# A minibinder against an IclR-type protein

A tyrosine, set between a leucine and a proline, marks one loop of the target, an HTH iclR-type domain-containing protein. Structures and outcomes here were all computed, with the effect of each substitution inferred from a modelled interface rather than measured.

Target sequence: MKPAQPNQSLIDGLACLQALTAHAQPIGSRELGRMLDLEPTRVNRLLKTLAYVGLAQQDAQRKYLPGPGIHVLAAQSMRGSGLFRRAIDPLGELFDLELQVAMGVLWGDEVCYLYHVSPGDTPGQGLGREPLYPAALSGVGQALLAEMTDEQVTDLYEGPESGRHVIVPPAPVKLSGRGGLLPALKRARKQGYALSTTPESGGDRTLAIVLPGTPDVAIGVAGQFDDASVPMLLGRLRATATEIDTAGPA

Starting binder, 94 residues: MENEEVLKYLEKIYQEVKDATVSISALEQLDKILEDLKKNLNSEVAISQIAKLQIIAQKAIKTGKISGKLFALHNQLEQVIIFFKKYIEREEKR

The two are predicted to dock like this:
């Protein structure tokens, strides 16, 4: 639910923080202001505030980079939720399917895969960084988008300056009509899973669901399988989701 | 342009963006190359990432302001290069 009057200083401060984490080098407040189209004095104040609380830091040349507080927040969030602890073994049990196994979250119009393993990978390879992937073209992404209302999805793709929280606009997508995203999401809501096909990969398919206890997270399998396999694969995914939801205290 | 030449050009522009030396004329050339590339790609994912890059480049071209777009160009060029390399590898195995 959107607040009636969003706090613009908080939004801009989070934009600065996101930009620091995405930038390869320390950056000064004037240059960051130009890059975000924000007033330099406003950016300087926001960056000083972020540094005061430990989410940013200054180097010897008074340029800013991410602070160690970011790693603390991420570690505490992962420990508090217990998501990876709960998910690793259940997701690993899907390896016998010889399909890709994934777990992801939305970031703007893209999926961030927190876990992604292909057949032949070792267990540690599933936790590496993956590039952000278009949510509209991802079964995992469609499962996540299906948890949003059509108004929210429309705002995400066609609203002013949407996309990643700060910087990159959303990809153009066909929302309405035959072959559009919104009809695909309606089908996913009705049937309780997302199923997508990637023609450029020879017809690879992705079957995905959200975690019922944590519906801002989705899991899925991808690869070559026919329609006859879907009920079995869905049963495996739902069992995995239940294991993740019920494993130990969060 | 052949896929290898396009990749080399993308990497050149990526470096120019990282160094903050990219020009409007380079972005205009990039936009033309990307539009041509989309016509011949058989990858919805690569086309999606390219379209995002084109939107960013087109805004910089229209306003004449590159510095306000450097983060977006940097991040989206990186994504386009990643997905385009995967596309080239898949096509080489066909």

Each variant was built on, and compared with, the best design so far, called the working design. Substituted residues are the binder's, and the partners they touch are the target's.

## The third and fourth helices

The first variant had tyrosine in place of Asn75, which grazed target Ala22 and Val168 from helix 4. Of the two, the variant was predicted to be the better binder, and it became the working design. The ring packed against both residues, probably covering nonpolar surface that the small amide could not.

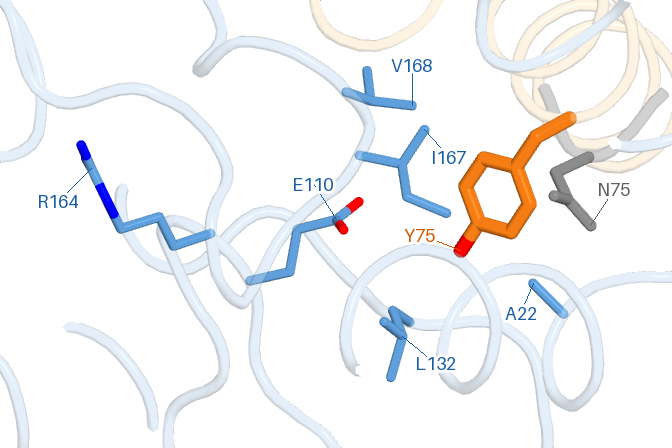
Tyrosine in place of Asn75 near target Ala22 and Val168, with the old side chain gray, the new one orange and target residues blue. Throughout, dashed lines are the polar contacts of just the one model drawn; the text goes by what most predictions agree on, which may be fewer bonds.

Next came valine in place of Ala46, tyrosine in place of Ser48 and lysine in place of Ser67. Ala46 had no steady partner, Ser48 touched target Pro134, and Ser67 brushed Arg34, Met35 and Asp37. Together the substitutions increased predicted affinity and were kept. Tyr48, on helix 3, lay against Pro134, Leu137, Ala171 and Val173 and hydrogen-bonded to Asp109 and the Ala171 backbone. Lys67 met Arg34, while Val46 made no lasting contact. The tyrosine seemed the likeliest contributor, though it was not tested alone.

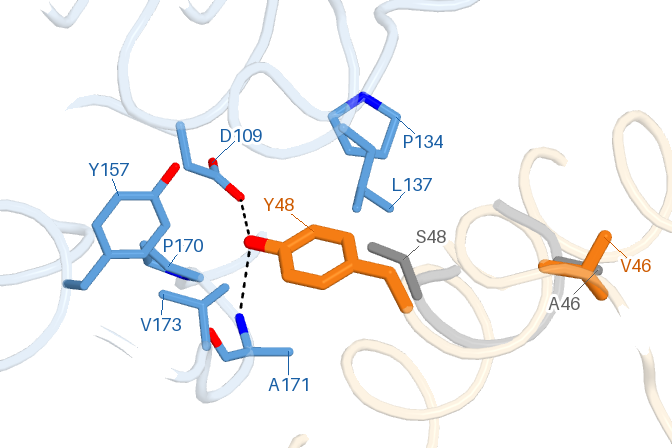
Tyrosine in place of Ser48 and valine in place of Ala46, with target Asp109, Pro134, Leu137, Ala171 and Val173.

The following variant had valine in place of Ile56, lysine in place of Gln79 and arginine in place of Lys86. Ile56 rested on target Val168, Gln79 skimmed Pro131, and Lys86 skimmed Glu130 and Pro131. Modelled binding was stronger, and all three were carried forward. Val56 still met Val168, Lys79 formed a salt bridge with Glu110 and a hydrogen bond to the Leu132 backbone, and Arg86 paired with Glu130. Better pairing with these acidic residues may explain the gain.

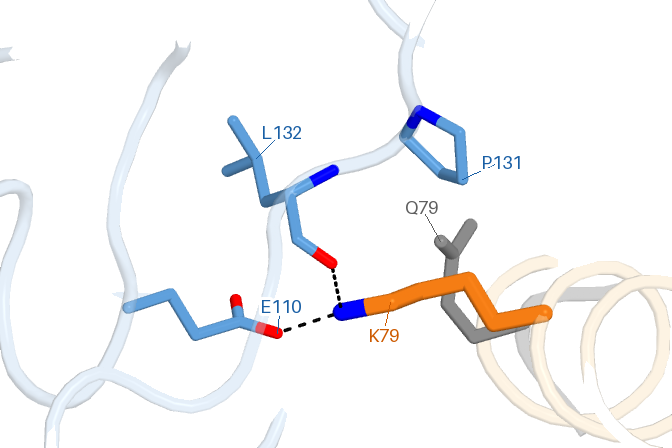
Lysine in place of Gln79, with target Glu110, Pro131 and Leu132.

Tyrosine in place of Arg86 then altered the partner of target Glu130. The predicted consequence was preserved binding, and the working design stood. Tyr86 found no steady contact, suggesting that this salt bridge was dispensable.

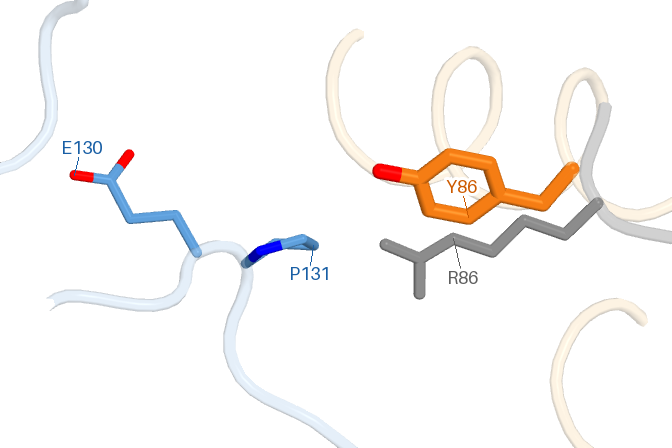
Tyrosine in place of Arg86, with target Glu130 and Pro131.

## Binder loops and the target's acidic patch

Phenylalanine was tried in place of Ala20, a loop residue just within reach of target Arg34. It was binding-neutral in the prediction and was not adopted. The ring lay against Glu31, Arg34 and Met35, so added contact did not guarantee a gain.

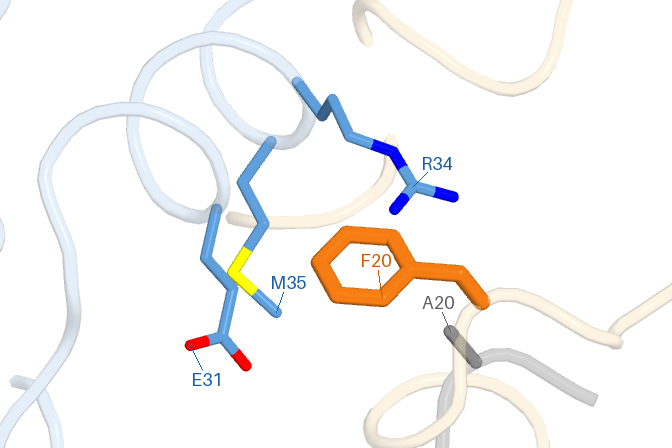
Phenylalanine in place of Ala20, with target Glu31, Arg34 and Met35.

Another variant combined alanine in place of Ser43, arginine in place of Lys52 and lysine in place of Arg90. Ser43 hydrogen-bonded to target Glu200, Lys52 bridged Asp109 and Glu110, and Arg90 grazed Glu200 and Ser201. The working design was by far the better predicted binder and was retained. Ala43 lacked the hydrogen bond, and Arg52 lost Asp109, although it bonded to the Val168 and Pro169 backbone. Lys90 still only grazed its neighbors. Either lost polar contact could have been costly.

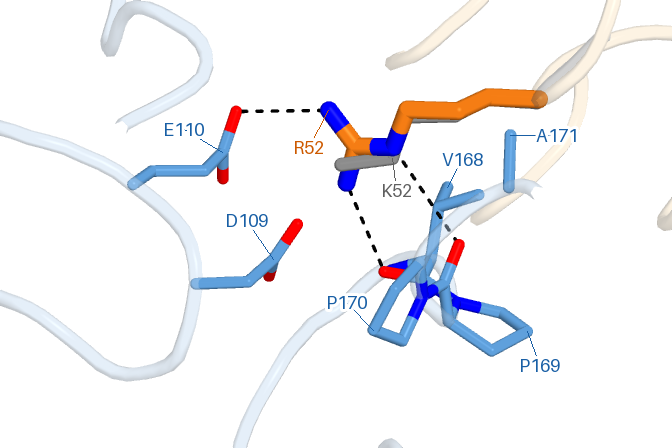
Arginine in place of Lys52, with target Asp109, Glu110, Val168 and Pro169.

## Along the proline-rich loops

Aspartate in place of Ile82 and tyrosine in place of Phe83 accompanied lysine in place of Arg90. Ile82 brushed target Pro131, Phe83 packed against Pro131 and Tyr133, and Arg90 lay loosely by Glu200 and Ser201. The set decreased predicted affinity and was dropped. Asp82 had no stable partner, Tyr83 only skimmed Leu132 and Tyr133, and Lys90 stayed peripheral. Looser ring packing, or an added acid near an acidic surface, may have been responsible.

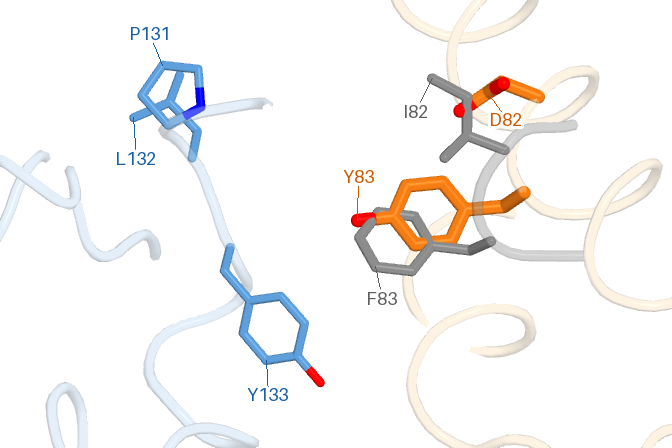
Tyrosine in place of Phe83 and aspartate in place of Ile82, with target Pro131, Leu132 and Tyr133.

Serine in place of both Asn40 and Ala51 came with phenylalanine in place of Arg90. Asn40 had no steady contact, Ala51 grazed target Ala171, and Arg90 grazed Glu200 and Ser201. Computed binding was on par with the working design, which remained. The serines changed little, and Phe90 settled against Glu200 and Ser201, hinting that this position did not require a charge.

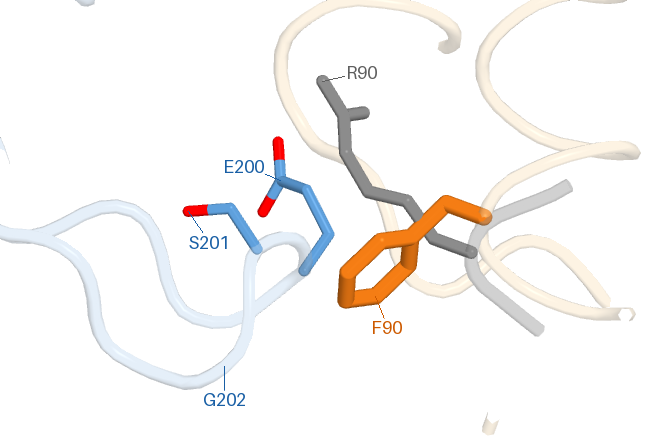
Phenylalanine in place of Arg90, with target Glu200 and Ser201.

The next variant had lysine in place of Ile55, isoleucine in place of Phe83 and leucine in place of Arg90. The old residues touched, respectively, target Ala171, Pro131 with Tyr133, and, lightly, Glu200 with Ser201. The predicted consequence was weakened binding, so none was kept. Lys55 reached Pro169 and the Pro170 backbone, but Ile83 and Leu90 lost contact, and binder Lys79 gave up its bond to Leu132. Lost packing at position 83 was again a plausible cause.

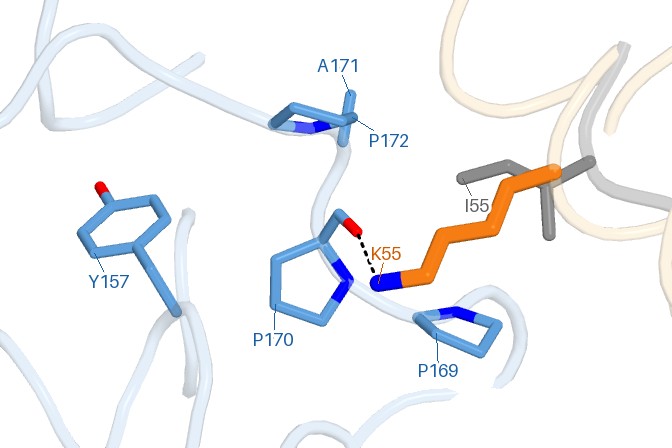
Lysine in place of Ile55, with target Pro169, Pro170 and Ala171.

Tryptophan in place of both Lys67 and Gln76 was combined with tyrosine in place of Phe83. These had rested on target Arg34, Val168, and Pro131 with Tyr133, respectively. The combination greatly hindered predicted binding and was discarded. No reliable bound arrangement emerged, so crowding by the larger rings remained a guess.

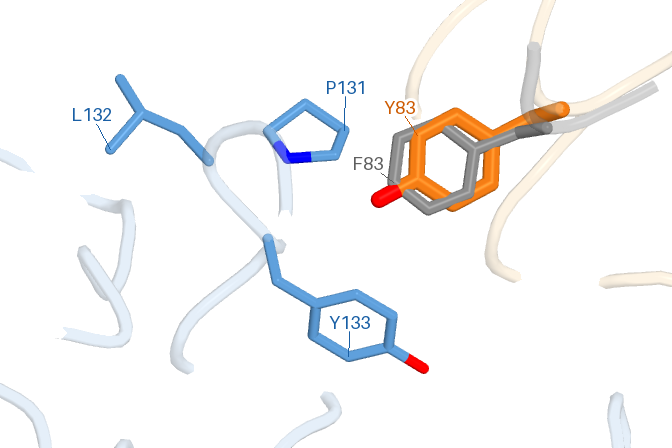
Tyrosine in place of Phe83, with target Pro131, Leu132 and Tyr133.

Asparagine in place of Gln76 shortened a side chain lying against target Val168. The working design was predicted to bind far better and stayed. Asn76 scarcely reached Val168, and binder Val45, Tyr48 and Gln49 each lost some packing. One methylene group apparently influenced how the wider interface was seated.

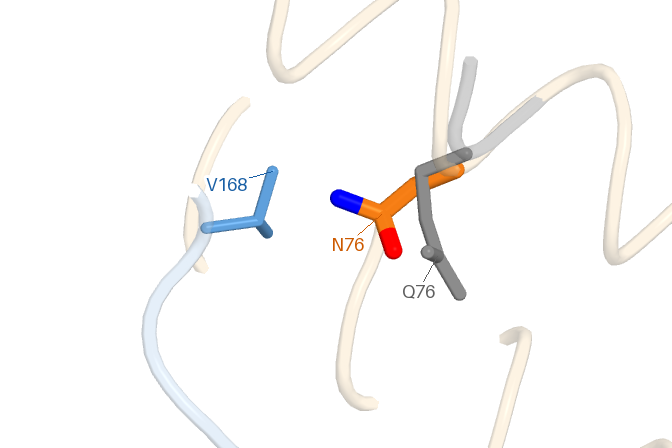
Asparagine in place of Gln76, with target Val168.

## The first helix and the aromatic contacts

Leucine was put in place of Lys18, a helix 1 residue without a steady partner. This did not appreciably alter predicted affinity and was not kept. Leu18 only brushed target His23 and Glu31, probably too lightly to matter.

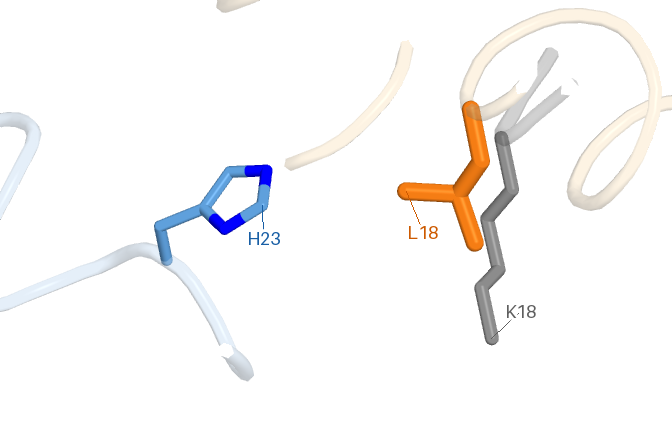
Leucine in place of Lys18, with target His23.

One variant had phenylalanine in place of Tyr48, arginine in place of Lys67 and histidine in place of Phe71. Tyr48 hydrogen-bonded to target Asp109 and Ala171, Lys67 touched Arg34, and Phe71 nestled among Ala19, Ala22, His23, Met35, Leu36 and Ile167. Modelled binding was far weaker, and the variant was set aside. Phe48 still packed but lost both hydrogen bonds, Arg67 kept Arg34, and His71 lost Ala22 and His23. The missing hydroxyl and a more polar ring in a largely hydrophobic patch were both possible causes.

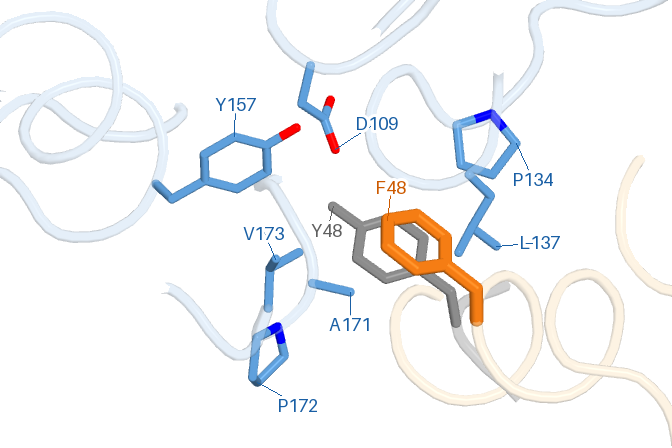
Phenylalanine in place of Tyr48, with target Asp109, Pro134, Ala171 and Val173.

## The start of helix 3 and the loop around Val168

Lysine in place of Glu44 and tyrosine in place of Val45 were joined by histidine in place of Gly68. Glu44 touched target Leu137, Val45 fitted against Tyr133, Pro134 and Leu137, and Gly68 shared a backbone hydrogen bond with Arg34. The predicted consequence was greatly weakened binding, and the working design stood. Lys44 kept Leu137, Tyr45 bonded to that residue's backbone but lost Pro134, and His68 lost the Arg34 bond. Extra bulk at either small residue may have displaced the binder.

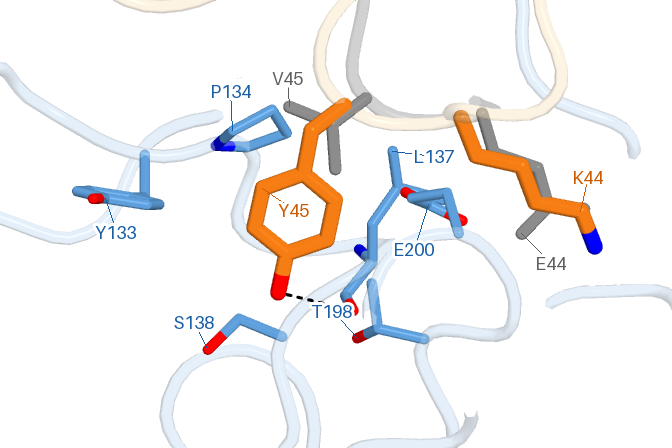
Tyrosine in place of Val45 and lysine in place of Glu44, with target Tyr133, Pro134, Leu137 and Glu200.

Lysine went in place of Ala72, which grazed target Ile167 and Val168. It was computed to be binding-neutral and was not adopted. The longer chain packed against both, perhaps offsetting the cost of a charge beside them.

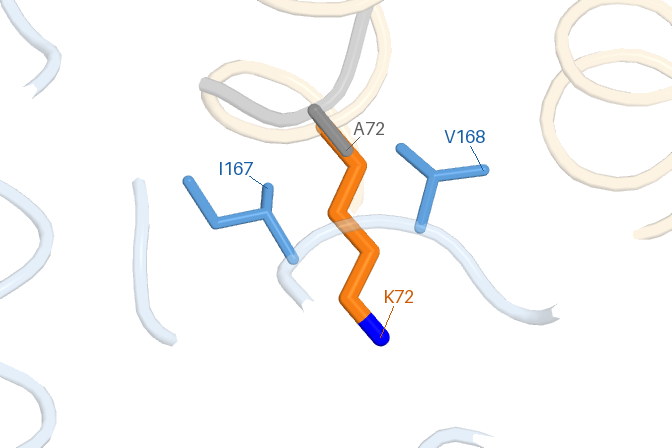
Lysine in place of Ala72, with target Ile167 and Val168.

Phenylalanine in place of Tyr9, asparagine in place of Gln49 and glutamine in place of Arg94 were tried together. Only Gln49 had a steady partner, target Pro134. The variant was the better predicted binder and became the working design. Phe9 stayed clear of the target, Asn49 brushed Pro134, and Gln94 brushed Glu200. These contacts did not explain the gain.

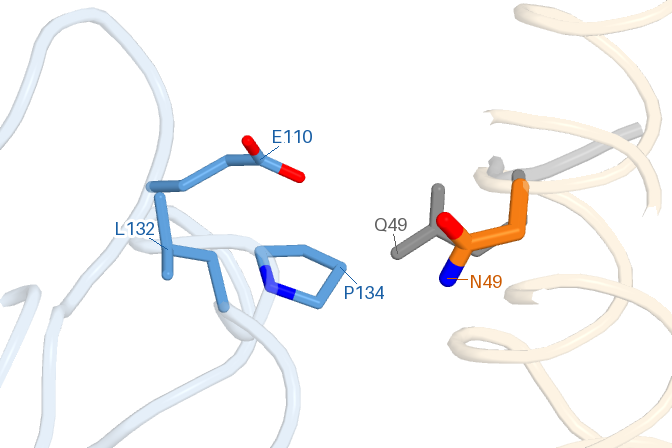
Asparagine in place of Gln49, with target Glu110, Leu132 and Pro134.

Serine in place of Tyr48, tyrosine in place of Lys79 and alanine in place of Arg86 altered the partners of target Asp109, Glu110 and Glu130, respectively. Predicted affinity decreased sharply, and the variant was dropped. Ser48 lost the hydrogen bonds and most packing, Tyr79 kept the Leu132 bond but no salt bridge, and Ala86 lost contact. Since the Glu130 bridge had seemed dispensable, positions 48 and 79 were the likelier causes.

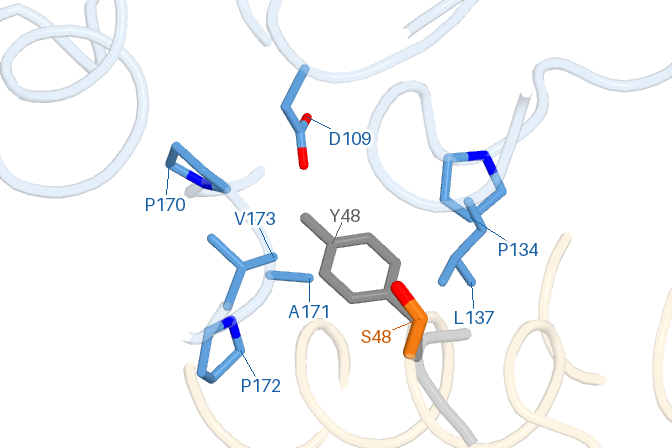
Serine in place of Tyr48, with target Asp109, Pro134, Leu137 and Ala171.

## What the target wants

The best design carried Phe9, Val46, Tyr48, Asn49, Val56, Lys67, Tyr75, Lys79, Arg86 and Gln94. It had a confidently modelled interface and was predicted to bind far better than the start.

Final binder: MENEEVLKFLEKIYQEVKDATVSISALEQLDKILEDLKKNLNSEVVIYNIAKLQIVAQKAIKTGKIKGKLFALHYQLEKVIIFFKRYIEREEKQ

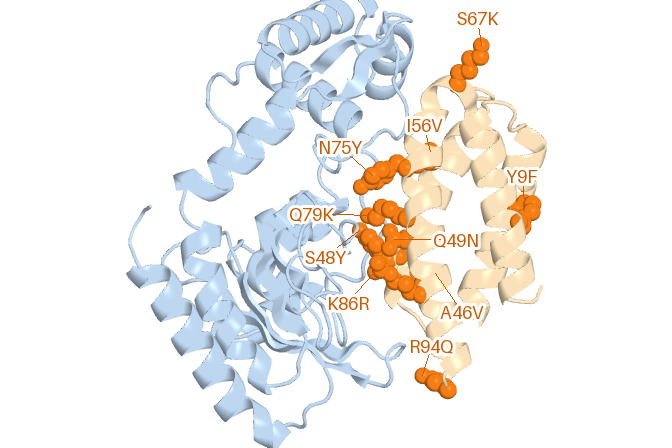
The final complex, with the target pale blue, the binder pale orange and side chains differing from the start as orange spheres.

The predictions favored an interface carried by binder helices 3 and 4. Single substitutions supported tyrosine at 75, against target Ala22 and its nonpolar neighbors, and the reach of glutamine at 76, against Val168.

Grouped substitutions suggested the rest. They favored tyrosine at 48 for packing and hydrogen bonding, lysines at 52 and 79 facing target Asp109 and Glu110, and phenylalanines at 71 and 83 on hydrophobic patches. Small residues seemed preferable at 45 and 68, as did a serine at 43 to bond with Glu200.

Added contact at 18, 20, 72 or 90 brought no predicted gain. The predictions argued for avoiding a shorter side chain at 76 and, less certainly, removal of the Tyr48 hydroxyl, replacement of Phe83 or loss of the salt bridges to the target's acidic pair.